# Tuning a nanobody against an S4 domain protein

The surface this nanobody covers is made of an exposed strand, the loop that follows it, the end of a nearby helix and the tail of the chain. It belongs to the target, an S4 domain protein from Veillonellaceae. All structures and binding outcomes described here are computed, not measured.

Target sequence: MKDIVIKTEKIQLDQFLKWADIVESGGQAGFLIADKKVIVNGEICTVKRKQLVTGDVIIIKDNGKYRLVGAK

Starting nanobody: QVQLQESGGGLVQAGGSLRLSCAASGRIPSDYDIGWFRQAPGKEREFVATVEWSGGSTVYADFVKGRFTLSRDNAKNMVYLQMNSLKPEDTAVYYCGALKSERIVITERSYDYWGQGTQVTVSS

Predicted starting complex, target first:
């Protein structure tokens, strides 16, 4: 599991996928999410704008497992 | 194009202090952050701290908060990392890097520019 630092308190799922370089574009993020490849805190997430916070665990099928951490 | 050069590394005993410097050899754009990653042998690079070049806002990794202080000197094109209460686990190559301030997720892939690194060794 990889810790990923975010500068903000919250980040949308599609923004996270793009800014973490998991996908190259918002379109690719949307496709990945709609294809049920993304698990947030143990549940499949199909909500593109799902608000993620520090402590959240994101699993992307065939890619990896990530935990959001804050920076103070 | 910006080039970054680290200095100030060395050997220090546990509990000691070091001040790392990052010199930029060009004008740093106002929409950039300058900061530090470190890499211990056999480990991935990990985020340490960044400072927004124009506004001076700082971000620290949780594990170094309270021991390390990041500062900048815009007139000298310098960023400093004051490292106090050093531990053997702080032993690593410390890299200075620059990334656009708009990057809200900080990974080693977020950086457009890197220096060559400076070795910090903390003995017990």
């Amino acid at each position: 599991m990889k810790d990923i630092v975010i500068k903000t308190e919250k980040i949308q799922l599609d923004q996270f996928l793009k800014w973490a370089d998991i996908v190259e574009s918002g379109g690719q993020a949307g496709f990945l999410i709609a294809d049920k490849k993304v698990i947030v805190n143990g549940e499949i997430c199909t909500v593109k704008r799902k608000q993620l916070v520090t402590g959240d665990v994101i699993i992307i099928k065939d890619n990896g497992k990530y935990r959001l951490v804050g920076a103070k | 194009q910006v080039q970054l050069q680290e200095s100030g590394g060395g050997l220090v005993q546990a509990g000691g202090s070091l001040r790392l410097s990052c010199a930029a050899s060009g004008r740093i754009p106002s929409d950039y952050d300058i900061g530090w990653f470190r890499q211990a042998p056999g480990k991935e690079r990990e985020f340490v701290a960044t400072v927004e070049w124009s506004g001076g806002s700082t971000v620290y990794a949780d594990f170094v908060k309270g021991r390390f202080t990041l500062s900048r000197d815009n007139a000298k094109n310098m960023v400093y990392l004051q490292m106090n209460s050093l531990k053997p686990e702080d032993t690593a190559v410390y890299y200075c890097g620059a990334l656009k301030s708009e990057r809200i997720v900080i990974t080693e892939r977020s950086y457009d520019y890197w220096g060559q690194g400076t070795q910090v060794t903390v003995s017990s």

Residues are numbered sequentially along each chain, without an antibody numbering scheme. The binder's third hypervariable loop, CDR3, supplies most of the starting interface. It pairs backbone to backbone with target Val5 and Lys7 and rests against target Trp19 and Ala20. From CDR1, binder Asp33 forms a salt bridge with that same lysine.

Each candidate is made from, and compared with, the working design: the best so far, initially the starting nanobody.

## I106T

Q: Binder Ile106, in CDR3, shares a backbone hydrogen bond with target Val5 and lies against Val5 and Lys7. What does threonine do here?

A: It is expected to hurt, and is dropped. The model cannot place this candidate reliably. Threonine keeps the branched shape but is smaller and polar, so it probably covers the valine less well.

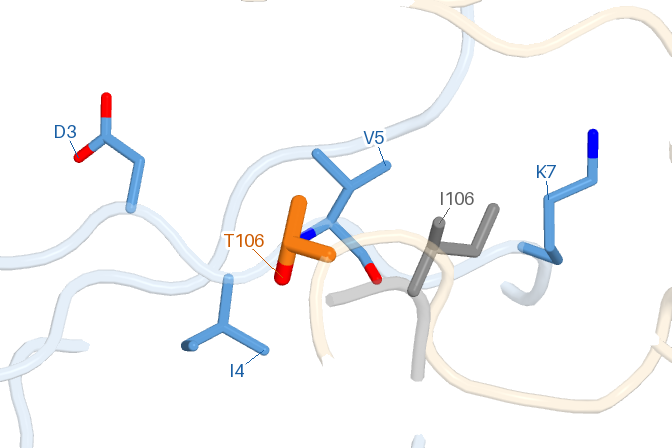
I106T near target Ile4, Val5 and Lys7, with the old side chain in gray, the new one in orange and target residues in blue. Each close-up shows one of several predicted models, with close polar atoms joined by dashes; a bond that most other predictions lack is treated as absent in the text.

## T107R

Q: Next along CDR3, binder Thr107 rests on target Ile4. How does arginine compare?

A: The candidate comes out behind in the prediction, so threonine stays. No dependable structure emerges, but a long, charged side chain plausibly makes a poor neighbour for a hydrophobic isoleucine.

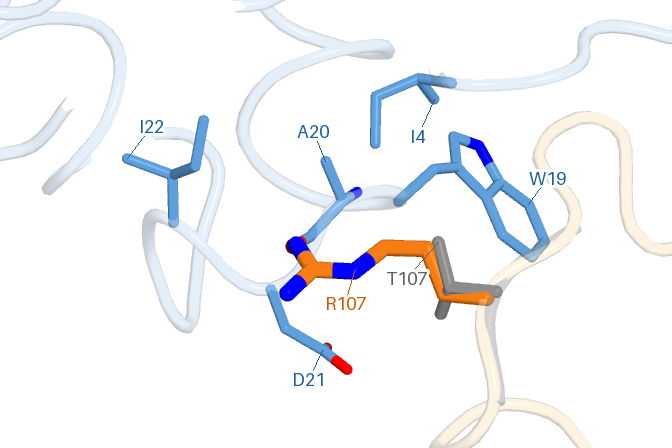
T107R with target Ile4, Trp19, Ala20, Asp21 and Ile22.

## T58F

Q: Binder Thr58, in CDR2, only grazes target Lys72. What follows from putting phenylalanine there?

A: The mutation is predicted to diminish binding and is set aside. The binder's placement becomes uncertain, and the faint original contact does not explain why.

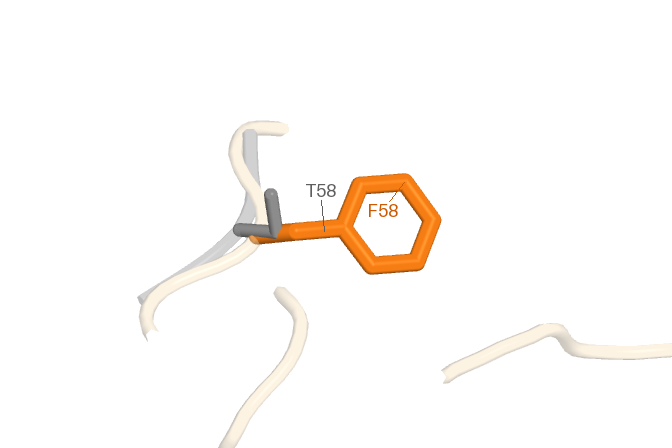
T58F, with no target residue close enough to be drawn.

## R103Y

Q: Binder Arg103, in CDR3, lies against target Trp19, hydrogen-bonds to its backbone and forms a salt bridge with Asp21. Its own backbone bonds to target Lys7. How does tyrosine fare?

A: This candidate is less likely to bind, by the model, and is not kept. Its contacts are unresolved. Tyrosine lacks the positive charge, and its rigid ring may hold the hydroxyl away from the Trp19 backbone.

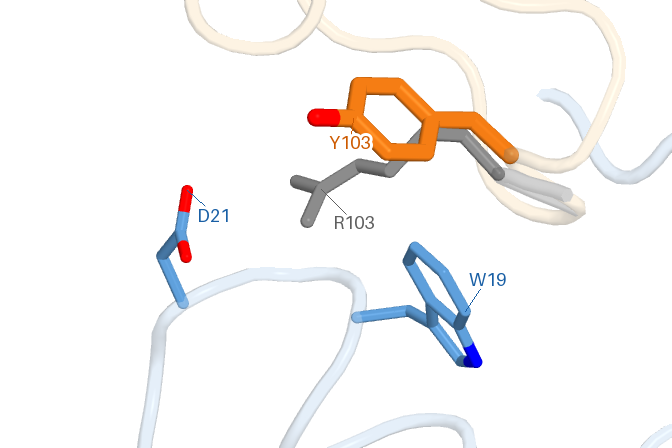
R103Y beside target Trp19 and Asp21.

## R103P

Q: What if the same binder arginine, with its links to target Lys7, Trp19 and Asp21, becomes proline?

A: The result is expected to be a weaker binder, so arginine remains. No trustworthy arrangement is found. Proline cannot donate a hydrogen bond to the Trp19 backbone, and it may also bend the loop unfavourably at this position.

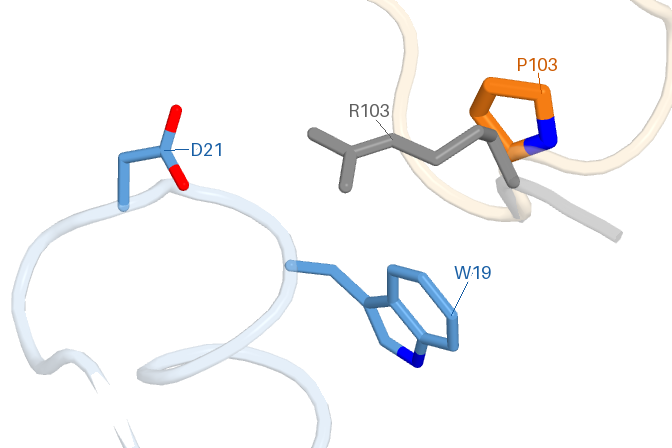
R103P beside target Trp19 and Asp21.

## T107D

Q: Binder Thr107 still sits against target Ile4. What is the effect of a short, acidic aspartate?

A: It is predicted to diminish binding and is discarded. The complex is too uncertain to read, but with both charges faring poorly here, a preference for uncharged side chains beside Ile4 seems likely.

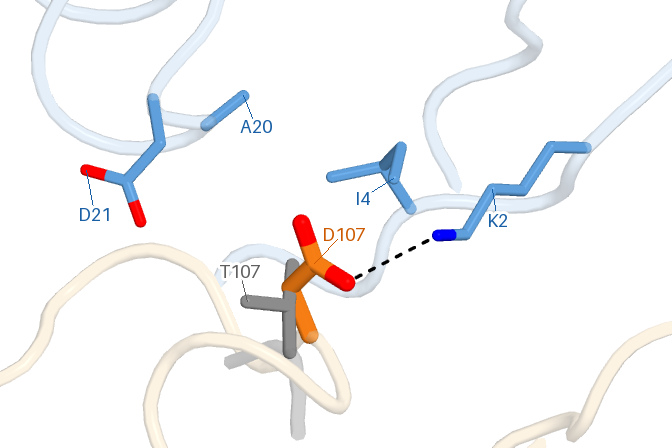
T107D with target Lys2, Ile4, Ala20 and Asp21.

## V59L/T107A

Q: Binder Val59, in CDR2, touches target Ala71, while binder Thr107 touches Ile4. What happens when the first grows to leucine and the second shrinks to alanine?

A: The pair comes out behind in the prediction, and neither is kept. There is no reliable structure to inspect. Leucine might crowd the target's tail, or alanine might leave Ile4 uncovered, but the two effects cannot be separated.

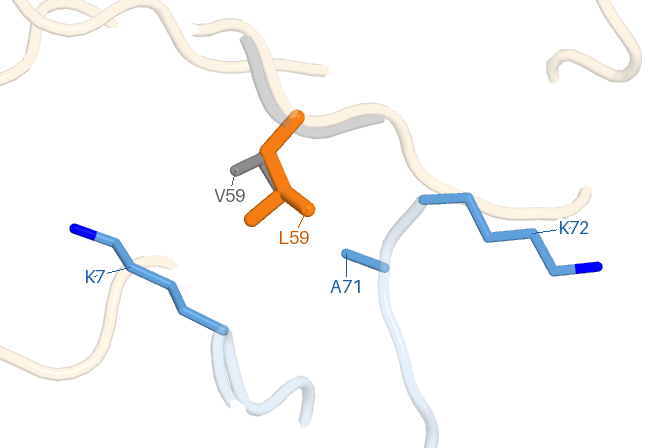
V59L laid onto the earlier design's pose, near target Lys7, Ala71 and Lys72.

## E102L

Q: Binder Glu102, in CDR3, makes only glancing contact with target Trp19. How does a hydrophobic leucine do in its place?

A: It is expected to hurt, so glutamate stays. The model settles on no clear binding mode, and the contacts offer no explanation.

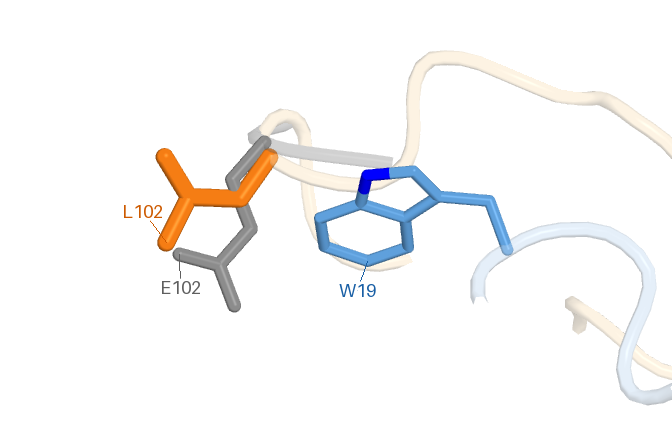
E102L next to target Trp19.

## I104P

Q: Binder Ile104, in CDR3, bonds backbone to backbone with target Lys7. What does proline do at this position?

A: It is predicted to boost binding, and I104P enters the working design. The backbone bond survives, since proline's carbonyl can still accept one, and the ring now nestles against target Ile11 and Trp19. Proline also restricts the backbone, which may hold the loop in a shape suited to this surface.

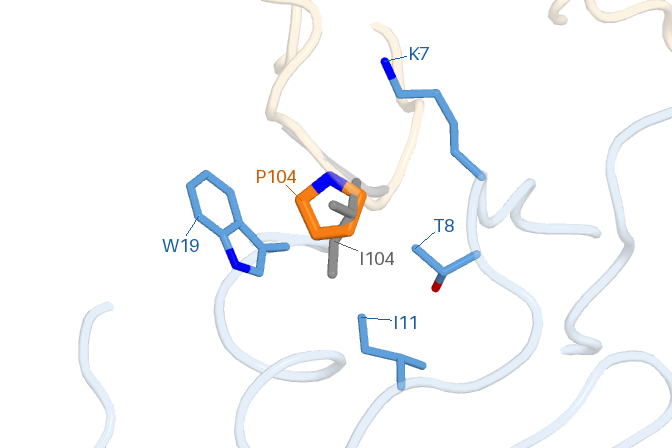
I104P among target Lys7, Thr8, Ile11 and Trp19.

## R109A

Q: Binder Arg109, in CDR3, leans on target Asp21. What comes of trimming it to alanine?

A: The candidate comes out about level in the prediction, and the working design keeps arginine. Alanine scarcely reaches Asp21, suggesting that this contact contributes little here despite the opposite charges.

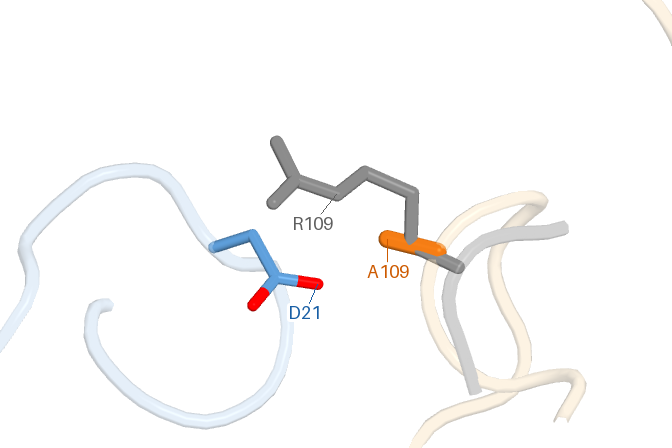
R109A next to target Asp21.

## R103Y alongside Pro104

Q: With proline beside it, binder Arg103 lies against target Trp19 and bonds through its backbone to Lys7. How does tyrosine fare in this setting?

A: This candidate is expected to be a much weaker binder and is rejected. Its position on the target is unclear. The arginine has no steady salt bridge with Asp21 in this working design, so tyrosine's shape may matter more than the lost charge.

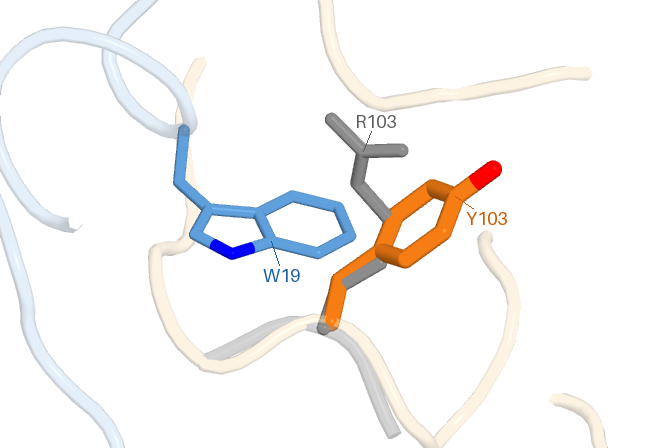
R103Y next to target Trp19.

## R103N/T107I

Q: Binder Arg103 contacts target Lys7 and Trp19, and binder Thr107 contacts Ile4. What happens when they become asparagine and isoleucine, respectively?

A: The pair comes out far ahead in the prediction, and both mutations are carried forward. Asn103 keeps the arginine's contacts and hydrogen-bonds to the Trp19 backbone, while Ile107 spans target Ile4 and Ala20.

Elsewhere in the binder, Glu102 settles against Trp19, Arg109 meets Ala20 and Ser110 bonds to the Trp19 backbone, although Pro104 leaves target Ile11. A compact hydrogen-bond donor and a larger hydrophobic side chain plausibly seat the loop more snugly on the helix. Neither mutation can be credited alone.

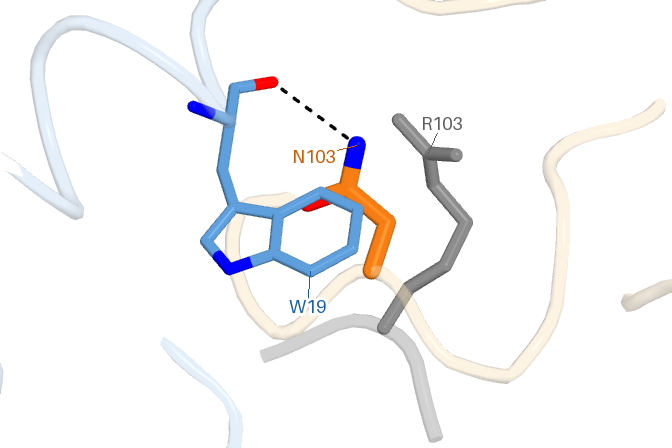
R103N next to target Trp19.

## I106L

Q: Binder Ile106 pairs with the backbone of target Val5 and presses on Val5 and Lys7. What does its isomer leucine do?

A: It is predicted to diminish binding sharply, so isoleucine stays. Leucine keeps the local contacts, but the binder shifts. Its Asn103 loses the bond to target Trp19, its Val105 leaves Phe16, and its Glu108 loses a salt bridge with Lys2. Together with I106T, this suggests that the site needs both isoleucine's hydrophobic bulk and its branching close to the backbone.

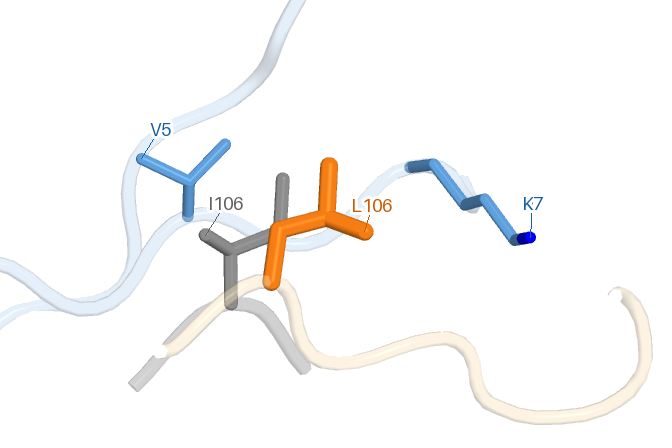
I106L with target Val5 and Lys7.

## L99R/S110V

Q: In CDR3, binder Leu99 has no lasting contact with the target, while Ser110 hydrogen-bonds to the backbone of target Trp19. How do arginine at 99 and valine at 110 compare?

A: Together they are expected to help, and both join the working design. Val110 trades the hydrogen bond for contact with target Ala20. Arg99 sits near target Lys7, normally an unfavourable meeting of like charges. That lysine gains a salt bridge with binder Glu52 and loses its bond to the backbone of binder Asn103. The new hydrophobic contact and salt bridge may outweigh the costs, though each mutation's share is unknown.

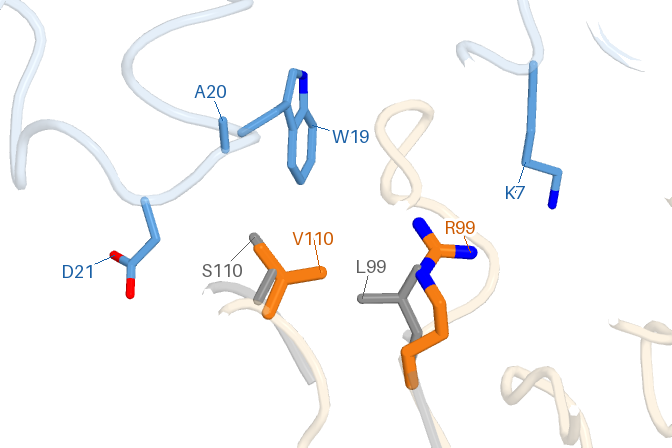
L99R/S110V with target Lys7, Trp19, Ala20 and Asp21.

## P104T

Q: Binder Pro104 shares a backbone bond with target Lys7 and rests on Trp19. What follows if it becomes threonine?

A: The candidate is far less likely to bind, by the model, and proline is retained. Threonine keeps the backbone bond but touches target Thr8 instead of Trp19. Binder Arg45, Val105 and Arg109 lose contacts with target Lys2, Phe16 and Ala20, respectively. Such scattered losses fit the idea that proline organises the whole loop.

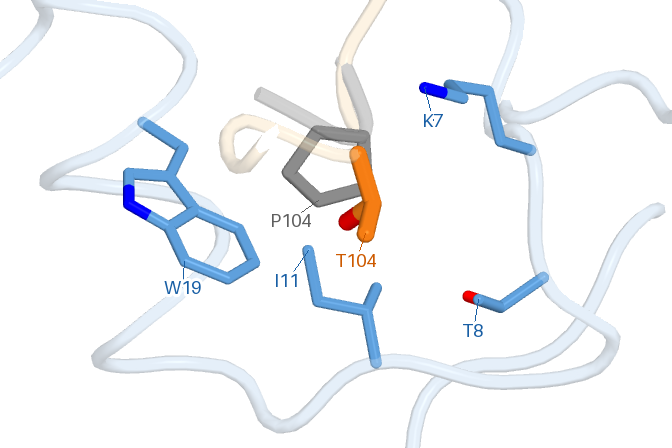
P104T among target Lys7, Thr8, Ile11 and Trp19.

## N103I/V110R

Q: Binder Asn103 touches target Trp19 and bonds to its backbone, and binder Val110 covers Ala20. What do isoleucine at 103 and arginine at 110 bring?

A: They are expected to hurt greatly, and neither is adopted. The model gives no dependable complex. Isoleucine's side chain cannot make the hydrogen bond, and arginine brings bulk and charge to a small hydrophobic spot, so either or both could be responsible.

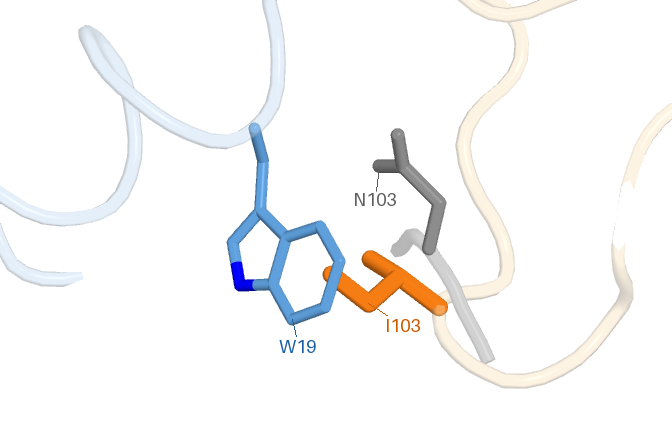
N103I laid onto the earlier design's pose, next to target Trp19.

## R99L/P104I

Q: Binder Arg99 sits near the like charge of target Lys7, while binder Pro104 bonds to that lysine's backbone and touches Trp19. What if both return to their starting residues?

A: The candidate comes out far behind in the prediction, leaving the working design unchanged. Leu99 makes no stable contact, and Ile104 keeps the backbone bond while touching target Thr8, Ile11 and Trp19. Binder Asn103 regains its bond to Lys7 but loses the one to Trp19, and binder Glu52 loses its salt bridge. Losing proline's rigidity probably contributes, given the earlier single mutations at 104, but position 99 may matter too.

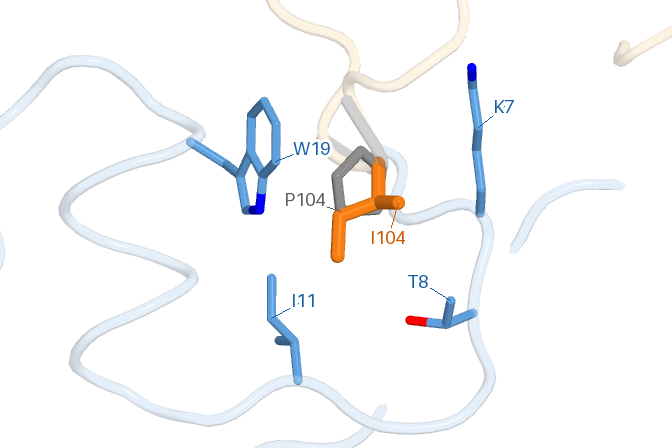
P104I among target Lys7, Thr8, Ile11 and Trp19.

## What this target wants from a binder

The best design overall carries L99R/R103N/I104P/T107I/S110V. It is expected to be a much stronger binder than the starting nanobody, and its interface is modelled with confidence.

Final sequence: QVQLQESGGGLVQAGGSLRLSCAASGRIPSDYDIGWFRQAPGKEREFVATVEWSGGSTVYADFVKGRFTLSRDNAKNMVYLQMNSLKPEDTAVYYCGARKSENPVIIERVYDYWGQGTQVTVSS

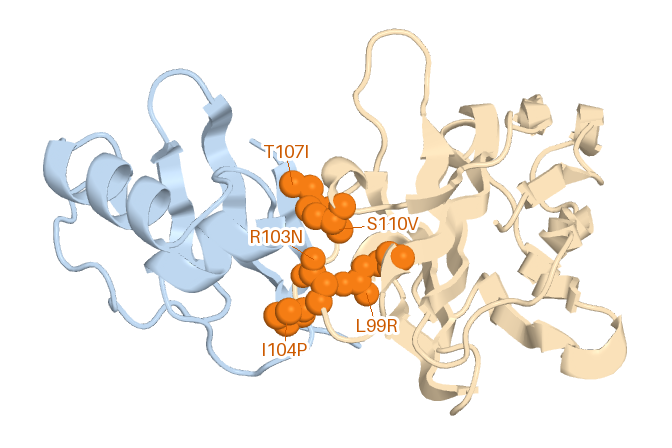
The whole final complex, with the target in pale blue, the binder in pale orange and side chains that differ from the start as orange spheres.

The predictions favour a CDR3 that pairs with the target backbone at Val5 and Lys7 while laying hydrophobic side chains over the strand and helix. In the binder, that means proline at 104 against target Trp19, valine at 105 against Phe16, Trp19 and Ala20, and isoleucine at 106 over Val5. They also favour asparagine at 103, bonding to the Trp19 backbone, and branched hydrophobic residues at 107 and 110 around Ala20, although each of these arrives with a second mutation.

Charged pairs surround this core in the model. Binder Asp33 and Glu52 meet target Lys7, binder Glu44 and Glu108 meet Lys2, and binder Asp62 meets Lys72. None of these acidic residues is tested by mutation.

The predictions argue against charge at binder position 107, tyrosine or proline at 103, phenylalanine at 58 and leucine at 102. They also favour leaving Pro104 and Ile106 in place, since even a replacement that keeps the local backbone bond can disturb contacts across the interface.